Student: What is the target, and where does the binder sit?

Tutor: It is a GIY-YIG nuclease family protein from Flavobacteriaceae. The site spans a strand and neighbouring helices and loops, mixing aromatic and charged side chains.

Student: The target sequence is: MNFYVYIISNKKMGTIYIGYTNDLKKRMYRHKRGAGSKFASKYNLNLLVYYEKFKFPMPAIKREKQLKKWNRNWKINLINDFNPNWEDLTYFFD

The starting binder, a nanobody, is: EVQLVESGGGLVQPGGSLRLSCAASGFTFDDYDVIHWVRRAPGKGEELVARIHLDINLTYYADSVKGRFTISADISKNTAYLQMNSLRVEDTAVYYCARSIHLRDGDGPGPPKLHWGQGTLVTVSS

A model of the two together, with the target as the first chain:
């Protein structure tokens, strides 16, 4: 079982939301339907632009908390380094 | 001991092809691994040429090599590859294989920790 810290957005350089899940495909399905979170629904955040994969839940939870404290530029750098085109990664998991 | 060993470099004419290999030893590639090919040309800095995330096969290519180079990996052979086609003189460089794990620890935005190979020279010349 894998654990994920992920970032979703509405467009390149757009609004971002950081989340945690043990089922990234199911979580993205909910986001794309507007059922993920109130913040994500409000800003139409349904593009998976970044993720980190963990073997254990505790490192993932710790990382999520760390990233939520980061300023926007640091988070944007993570996305740009990993996925410079901000491609929607949801369908790579099929 | 963890090692990455590149091979397949050499002298080739413009328009030719080479296939670089990056063999891992002391560990096995898995779906947490990210494999990078980086090149350093004389008088120039390092350029990320290509990258592959082994869990979903997400690839990245520098604009200078798109359509000509292909990164791949065969986990069963514990080896990553860079197929280089339509080579140009500007592709002359030392090519390095590097590995990172797509798991992060520590504070702040620091770069992922890379384990580097020793490099293989590619010379494209008439």
């Amino acid at each position: 079982m894998n654990f994920y810290v992920y970032i979703i957005s509405n467009k390149k350089m757009g609004t971002i939301y950081i989340g945690y899940t043990n089922d990234l495909k199911k979580r993205m399905y909910r986001h794309k339907r507007g059922a993920g979170s109130k913040f994500a629904s409000k800003y139409n955040l349904n593009l998976l632009v970044y993720y980190e994969k963990f073997k254990f839940p505790m490192p993932a939870i710790k990382r999520e908390k760390q990233l939520k404290k980061w300023n926007r530029n640091w988070k944007i750098n993570l996305i740009n380094d990993f996925n410079p085109n901000w491609e929607d990664l949801t369908y790579f998991f099929d | 001991e963890v090692q990455l060993v590149e091979s397949g470099g050499g002298l080739v004419q413009p328009g030719g092809s080479l296939r670089l290999s990056c063999a891992a030893s002391g560990f096995t590639f898995d779906d947490y691994d990210v494999i990078h090919w980086v090149r350093r040309a004389p008088g120039k800095g390092e350029e990320l040429v290509a990258r592959i995330h082994l869990d979903i096969n997400l690839t990245y290519y520098a604009d200078s090599v798109k359509g000509r180079f292909t990164i791949s990996a065969d986990i069963s052979k514990n080896t990553a590859y860079l197929q280089m086609n339509s080579l140009r003189v500007e592709d002359t460089a030392v090519y390095y294989c590097a590995r990172s794990i797509h798991l992060r620890d520590g504070d702040g935005p620091g770069p992922p920790k890379l384990h580097w190979g020793q490099g293989t020279l590619v010379t494209v010349s008439s």

Tutor: We number each chain sequentially, without an antibody scheme. Every structure and binding effect we discuss is computed, and none is measured. The best design so far is our reference.

Student: Binder Ile56, in CDR2, rests against target Tyr51, Phe92 and Phe93. Does I56V cost us any binding?

Tutor: Yes, predicted binding falls, and the mutant cannot be placed reliably. Valine is one carbon smaller and may underfill this aromatic patch.

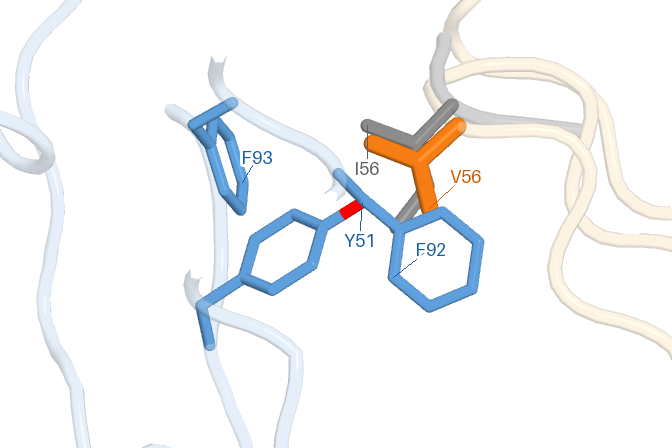
I56V beside target Tyr51, Phe92 and Phe93, with the old side chain gray, the new one orange and target residues blue. The close-ups each come from a single predicted structure, whose polar contacts are dashed; the text goes by what most predictions agree on, which may be fewer bonds.

Student: How would you categorise I56P, at that same aromatic contact?

Tutor: As affinity-reducing, by prediction. No convincing pose emerges. Proline probably reaches less far and constrains the loop's backbone.

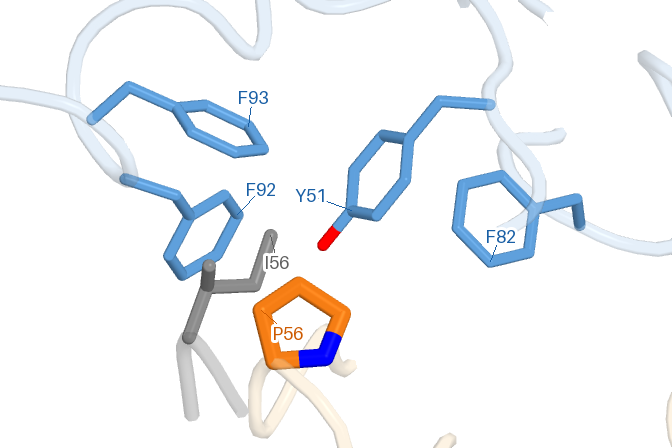
I56P with target Tyr51, Phe82, Phe92 and Phe93.

Student: Binder His102, in CDR3, touches target Tyr51, Glu52 and Phe82 and hydrogen-bonds to the Tyr51 backbone. With H102Q, plus I56M at the aromatic patch, would the complex be more or less stable?

Tutor: Less stable in the model, with an uncertain pose. Flexible side chains may fit these places poorly, though either replacement could be responsible.

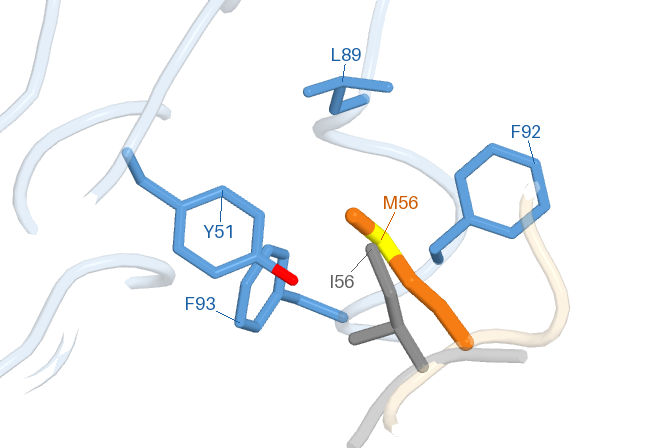
I56M with target Tyr51, Leu89, Phe92 and Phe93.

Student: Binder Arg104, in CDR3, forms a salt bridge with target Glu52 but also lies against the like-charged Arg63. How would binding shift with R104I?

Tutor: It is predicted to stay about level, so the reference stands. Isoleucine meets target Glu52, Phe54 and Arg63, while binder His102 loses its packing against target Tyr51. Removing a repulsion may offset losing the salt bridge.

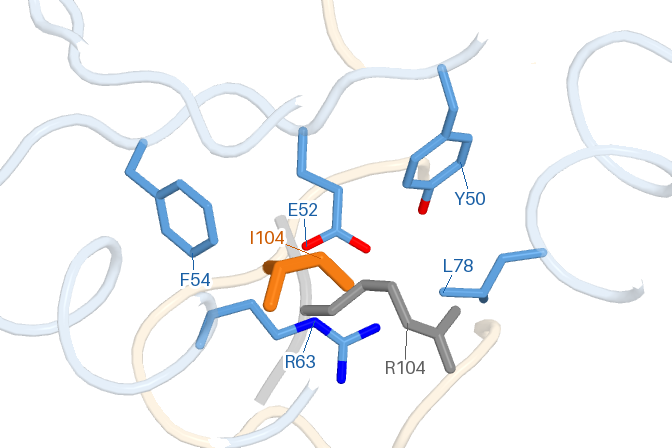
R104I with target Glu52, Phe54 and Arg63.

Student: In CDR3, Asp107 hydrogen-bonds to target Gln66, and Gly110 has no lasting contact. Would skipping the mutant with D107Y and G110K mean missing a better binder?

Tutor: Yes, it is predicted to bind better and becomes the reference. Tyr107 only grazes target Arg63, Gln66 and Trp70, Lys110 finds no steady partner, and binder His102 and Arg104 lose some packing. These contacts don't explain the gain.

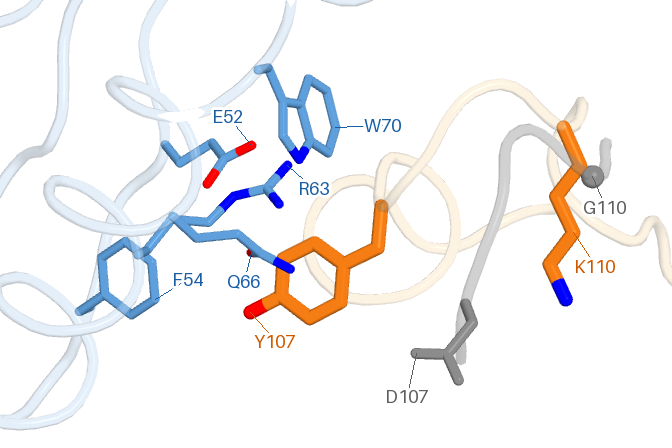
D107Y and G110K near target Arg63, Gln66 and Trp70, with the old binder laid onto the new pose.

Student: Binder Tyr32, in CDR1, leans on target Lys53, and Ile56 still meets the aromatic patch. Are Y32N and I56P together likely to make the binder stickier?

Tutor: No, it is expected to be less sticky, and its placement is unclear. Proline was already unfavourable alone, so this says little about Asn32.

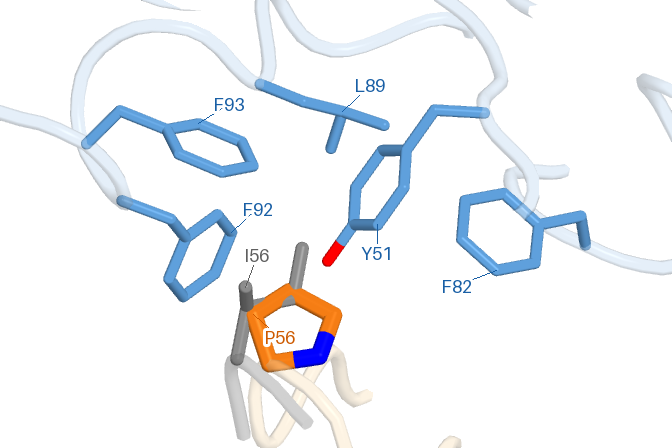
I56P amid target Tyr51, Phe82, Leu89, Phe92 and Phe93.

Student: Binder Leu103, in CDR3, lies against target Phe54. Does L103G cost us anything?

Tutor: No, predicted binding rises greatly, and this is the new reference. Gly103 only brushes target Glu52, but binder Tyr107 now settles against target Leu78 and Asp81, and the Gly108 backbone hydrogen-bonds to target Asn77. Glycine probably lets CDR3 bend toward this helix.

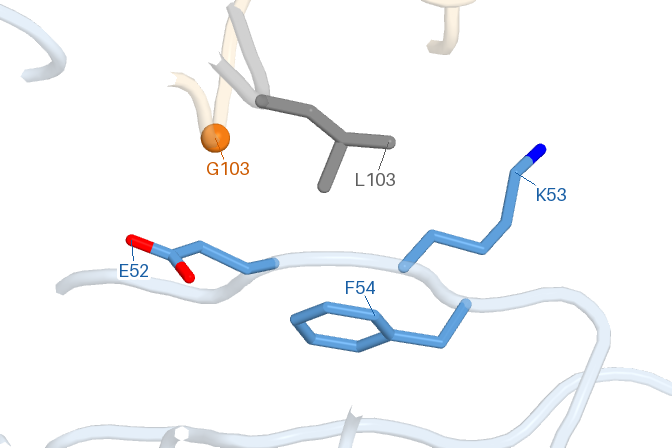
L103G with target Glu52, Lys53 and Phe54.

Student: Binder Tyr32 contacts target Lys53, while His102 now touches target Tyr50, Glu52 and Phe82 and still bonds to the Tyr51 backbone. How would you categorise Y32D with H102L?

Tutor: Strongly affinity-reducing, as computed. Asp32 has no steady contact, Leu102 keeps only target Phe82, and the bond from binder Gly108 disappears. Leucine's side chain cannot hydrogen-bond, which may matter, but this mutant doesn't separate the replacements.

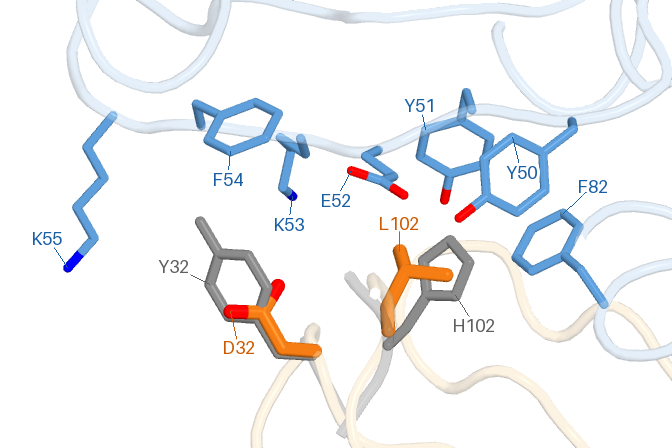
H102L and Y32D with target Tyr50, Tyr51, Glu52, Lys53 and Phe82.

Student: In CDR2, Asp55 hydrogen-bonds to target Tyr51 and pairs with Lys53, while Leu58 sits among target Phe82, Asn83, Leu89 and Phe92. Would D55W with L58Y make the complex more or less stable?

Tutor: Far less stable, by prediction, with no dependable pose. Tryptophan cannot keep the salt bridge, and both rings may crowd the site.

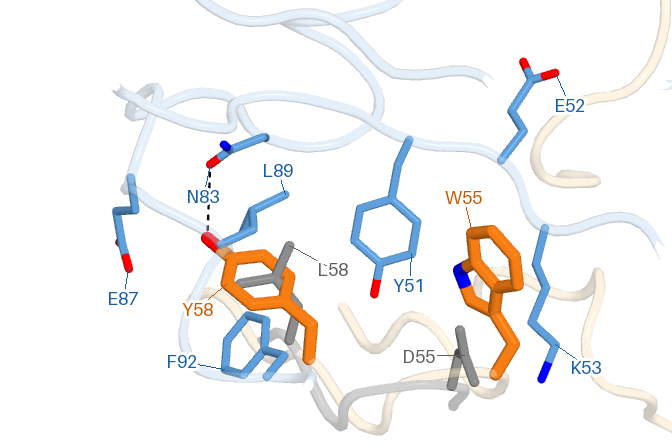
L58Y and D55W with target Tyr51, Lys53, Asn83, Leu89 and Phe92.

Student: CDR2's Arg51 hydrogen-bonds to the backbone of target Asp81 and Phe82, and CDR3's Pro109 lies against target Trp70 and Trp74. How would binding shift with R51G and P109Q?

Tutor: It is expected to weaken sharply. The pose is unresolved, but glycine cannot supply arginine's bonds, and polar glutamine may suit the tryptophans less than proline's ring does.

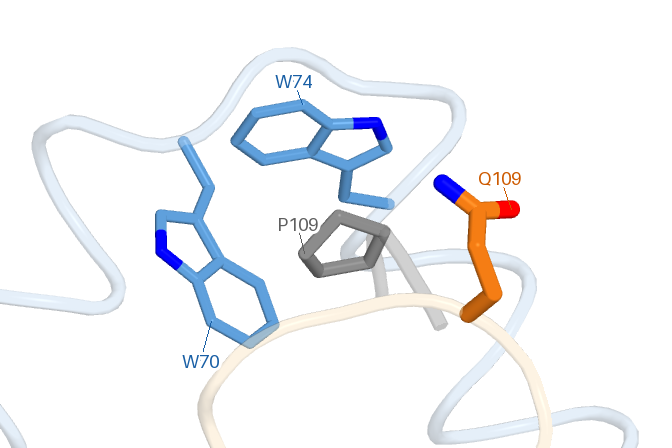
P109Q near target Trp70 and Trp74, with the mutant laid onto the earlier design's pose.

Student: Binder Ile56 occupies the aromatic patch, and CDR3's Pro112 touches target Asp81. Would skipping I56L with P112E mean missing a better binder?

Tutor: No, predicted binding declines steeply. Leu56 keeps the same aromatic partners, but Glu112 has no lasting contact. Binder Leu58, Tyr107 and Gly108 lose target Asn83, Asp81 and Asn77, respectively. Repulsion between Glu112 and target Asp81 is plausible, though leucine's shape may contribute.

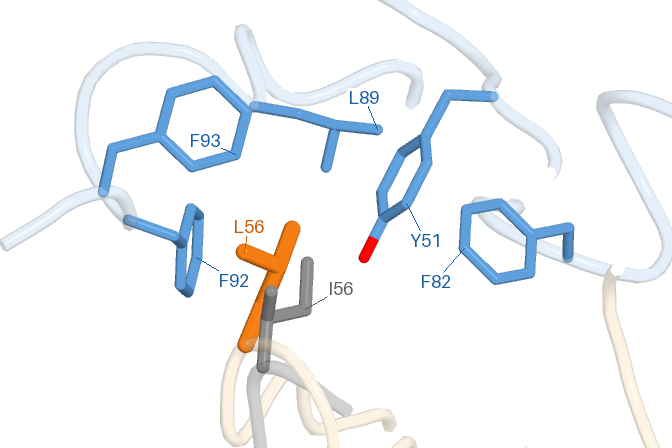
I56L with target Tyr51, Phe92 and Phe93.

Student: Binder Gly108 bonds through its backbone to target Asn77. Is G108I, together with I56W at the aromatic patch, likely to make the binder stickier?

Tutor: No, much less sticky in the model. The pose shifts: Trp56 keeps target Tyr51 and Phe93 but trades Phe92 for Tyr4, Leu24 and Lys25. Ile108 meets target Glu52 instead of Asn77, and binder Leu58 loses target Asn83 and Leu89. The added bulk probably displaces the loops.

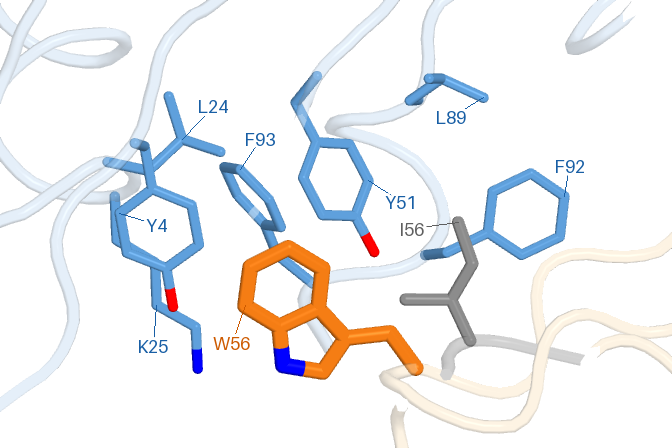
I56W with target Tyr4, Leu24, Lys25, Tyr51 and Phe93.

Student: Binder Tyr32 rests on target Lys53, and Tyr107 on target Leu78 and Asp81. Do Y32D and Y107Q together cost us binding?

Tutor: No, predicted binding improves, and both enter the reference. Asp32 just skims target Lys53, Gln107 lightly meets target Arg63, Trp70 and Leu78, and binder His102 loses target Glu52. Aspartate may suit the nearby lysine's charge, but the contacts offer no clear explanation. The result does cast suspicion on H102L in the earlier Y32D pairing.

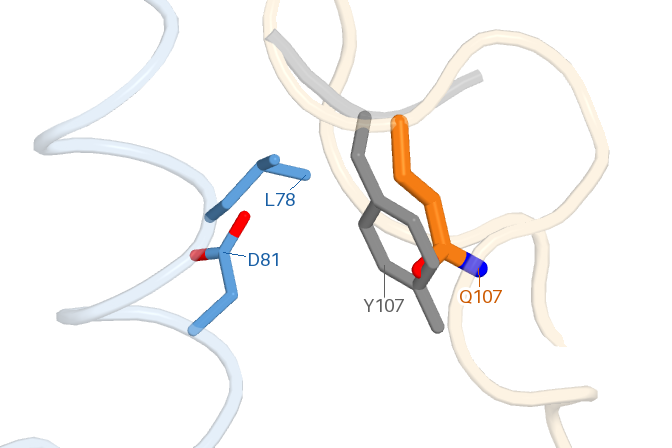
Y107Q with target Leu78 and Asp81.

Student: Binder Leu58 still contacts target Phe82, Asn83, Leu89 and Phe92, and Pro109 contacts target Trp70 and Trp74. How would you categorise L58A with P109Y?

Tutor: Heavily affinity-reducing, by prediction. Ala58 retains only target Phe92, and Tyr109 only target Trp74. Binder Arg51, Asp55 and Tyr60 gain contacts, apparently too little to make up for the lost hydrophobic packing.

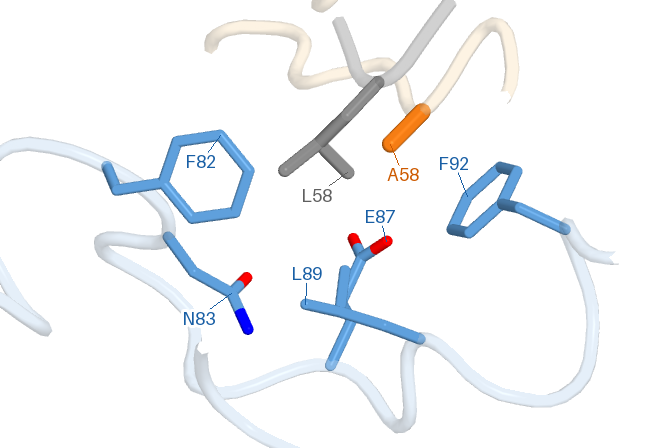
L58A with target Phe82, Asn83, Leu89 and Phe92.

Student: Binder Ile56 has its usual aromatic partners, and His102 touches target Tyr50 and Phe82 while bonding to the Tyr51 backbone. Would I56P with H102L leave the complex more or less stable?

Tutor: Far less stable, as modelled, with no trustworthy pose. Both replacements have appeared in poorer mutants, and together they may disturb two neighbouring holds on target Tyr51.

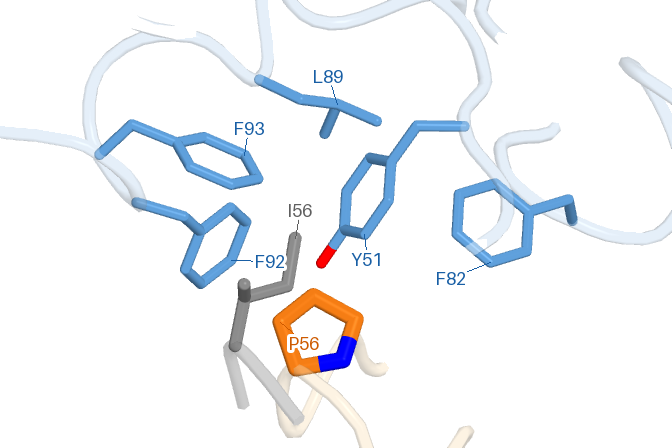
I56P beside target Tyr51, Phe82, Phe92 and Phe93.

Student: CDR2's His53 lies against target Tyr51 and Phe82, and binder Gln107 grazes target Arg63, Trp70 and Leu78. How would binding shift with H53Y and Q107D?

Tutor: It is predicted to weaken greatly. Tyr53 keeps the same partners, and Asp107 only brushes target Gln66. Binder Leu58, Gly108 and Pro112 lose target Asn83, Asn77 and Asp81, respectively. The larger ring or the restored charge might unsettle the loops.

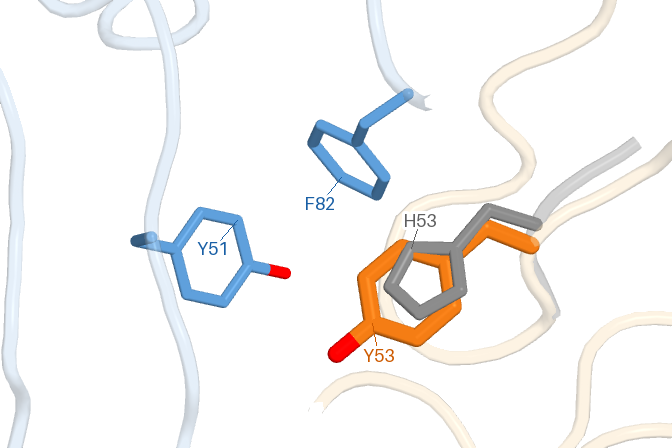
H53Y with target Tyr51 and Phe82.

Student: Take binder Leu58 again, among target Phe82, Asn83, Leu89 and Phe92. Would skipping L58V mean missing a better binder?

Tutor: No, computed binding drops a long way. Valine keeps target Leu89 and Phe92 but loses Phe82 and Asn83. As the only replacement here, it suggests that leucine's reach matters as well as its hydrophobicity.

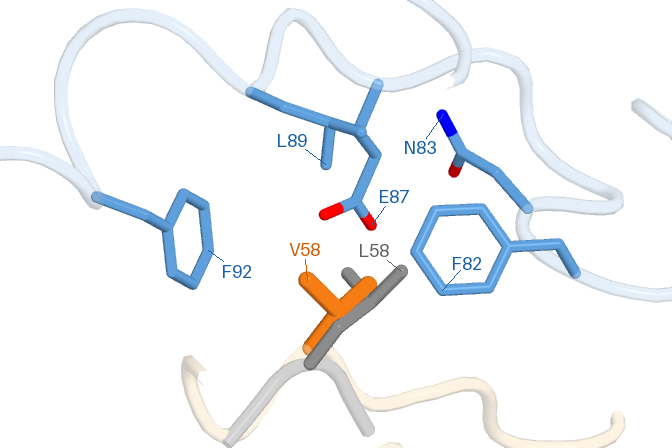
L58V with target Phe82, Asn83, Leu89 and Phe92.

Student: Binder Gln107 skims target Arg63, Trp70 and Leu78, and Pro109 rests on target Trp70 and Trp74. Are Q107V and P109I likely to make the binder stickier?

Tutor: No, it is predicted to be less sticky. Val107 sits against target Leu78 and Ile109 keeps both tryptophans, so the contacts don't account for the decline. Proline's rigidity may help shape the loop.

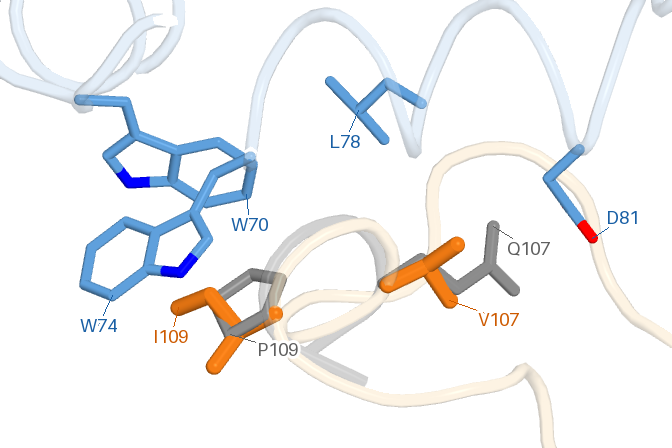
P109I and Q107V with target Trp70, Trp74, Leu78 and Asp81.

Student: Which design is best overall?

Tutor: The one carrying Y32D, L103G, D107Q and G110K relative to the start. Its predicted binding is far better than the starting design's, with moderate confidence in the modelled interface.

Its sequence is: EVQLVESGGGLVQPGGSLRLSCAASGFTFDDDDVIHWVRRAPGKGEELVARIHLDINLTYYADSVKGRFTISADISKNTAYLQMNSLRVEDTAVYYCARSIHGRDGQGPKPPKLHWGQGTLVTVSS

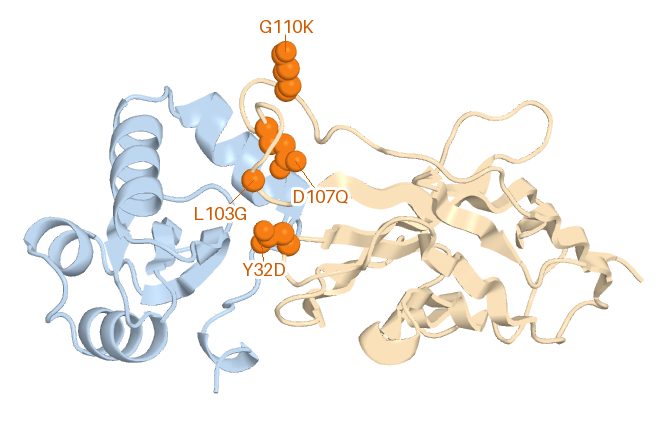
The whole final complex, with the target pale blue, the binder pale orange and side chains that differ from the start as orange spheres.

Student: So what does this target want from a binder?

Tutor: In CDR2, the predictions favour closely fitted aliphatic side chains: Ile56 against target Tyr51, Phe92 and Phe93, and Leu58 reaching target Phe82, Asn83, Leu89 and Phe92. Binder His53 and Tyr60 add ring contacts. Polar anchors surround this core: binder Asp31 and Asp55 pair with target Lys53, while Arg51 and His102 hydrogen-bond to the target backbone at Asp81 and Tyr51, respectively.

In CDR3, they favour glycine at 103, the clearest single gain, apparently because it lets binder Gly108 reach target Asn77. They also favour keeping Pro109 by the target's tryptophans and Pro112 by target Asp81. The evidence for those prolines, and for binder Asp32, Gln107 and Lys110, comes only from paired replacements.

The predictions argue against shortening the side chains at 56 or 58, or putting proline at 56. Less directly, they discourage larger rings in CDR2, bulk at 108, an acid at 112 and removal of the polar anchors.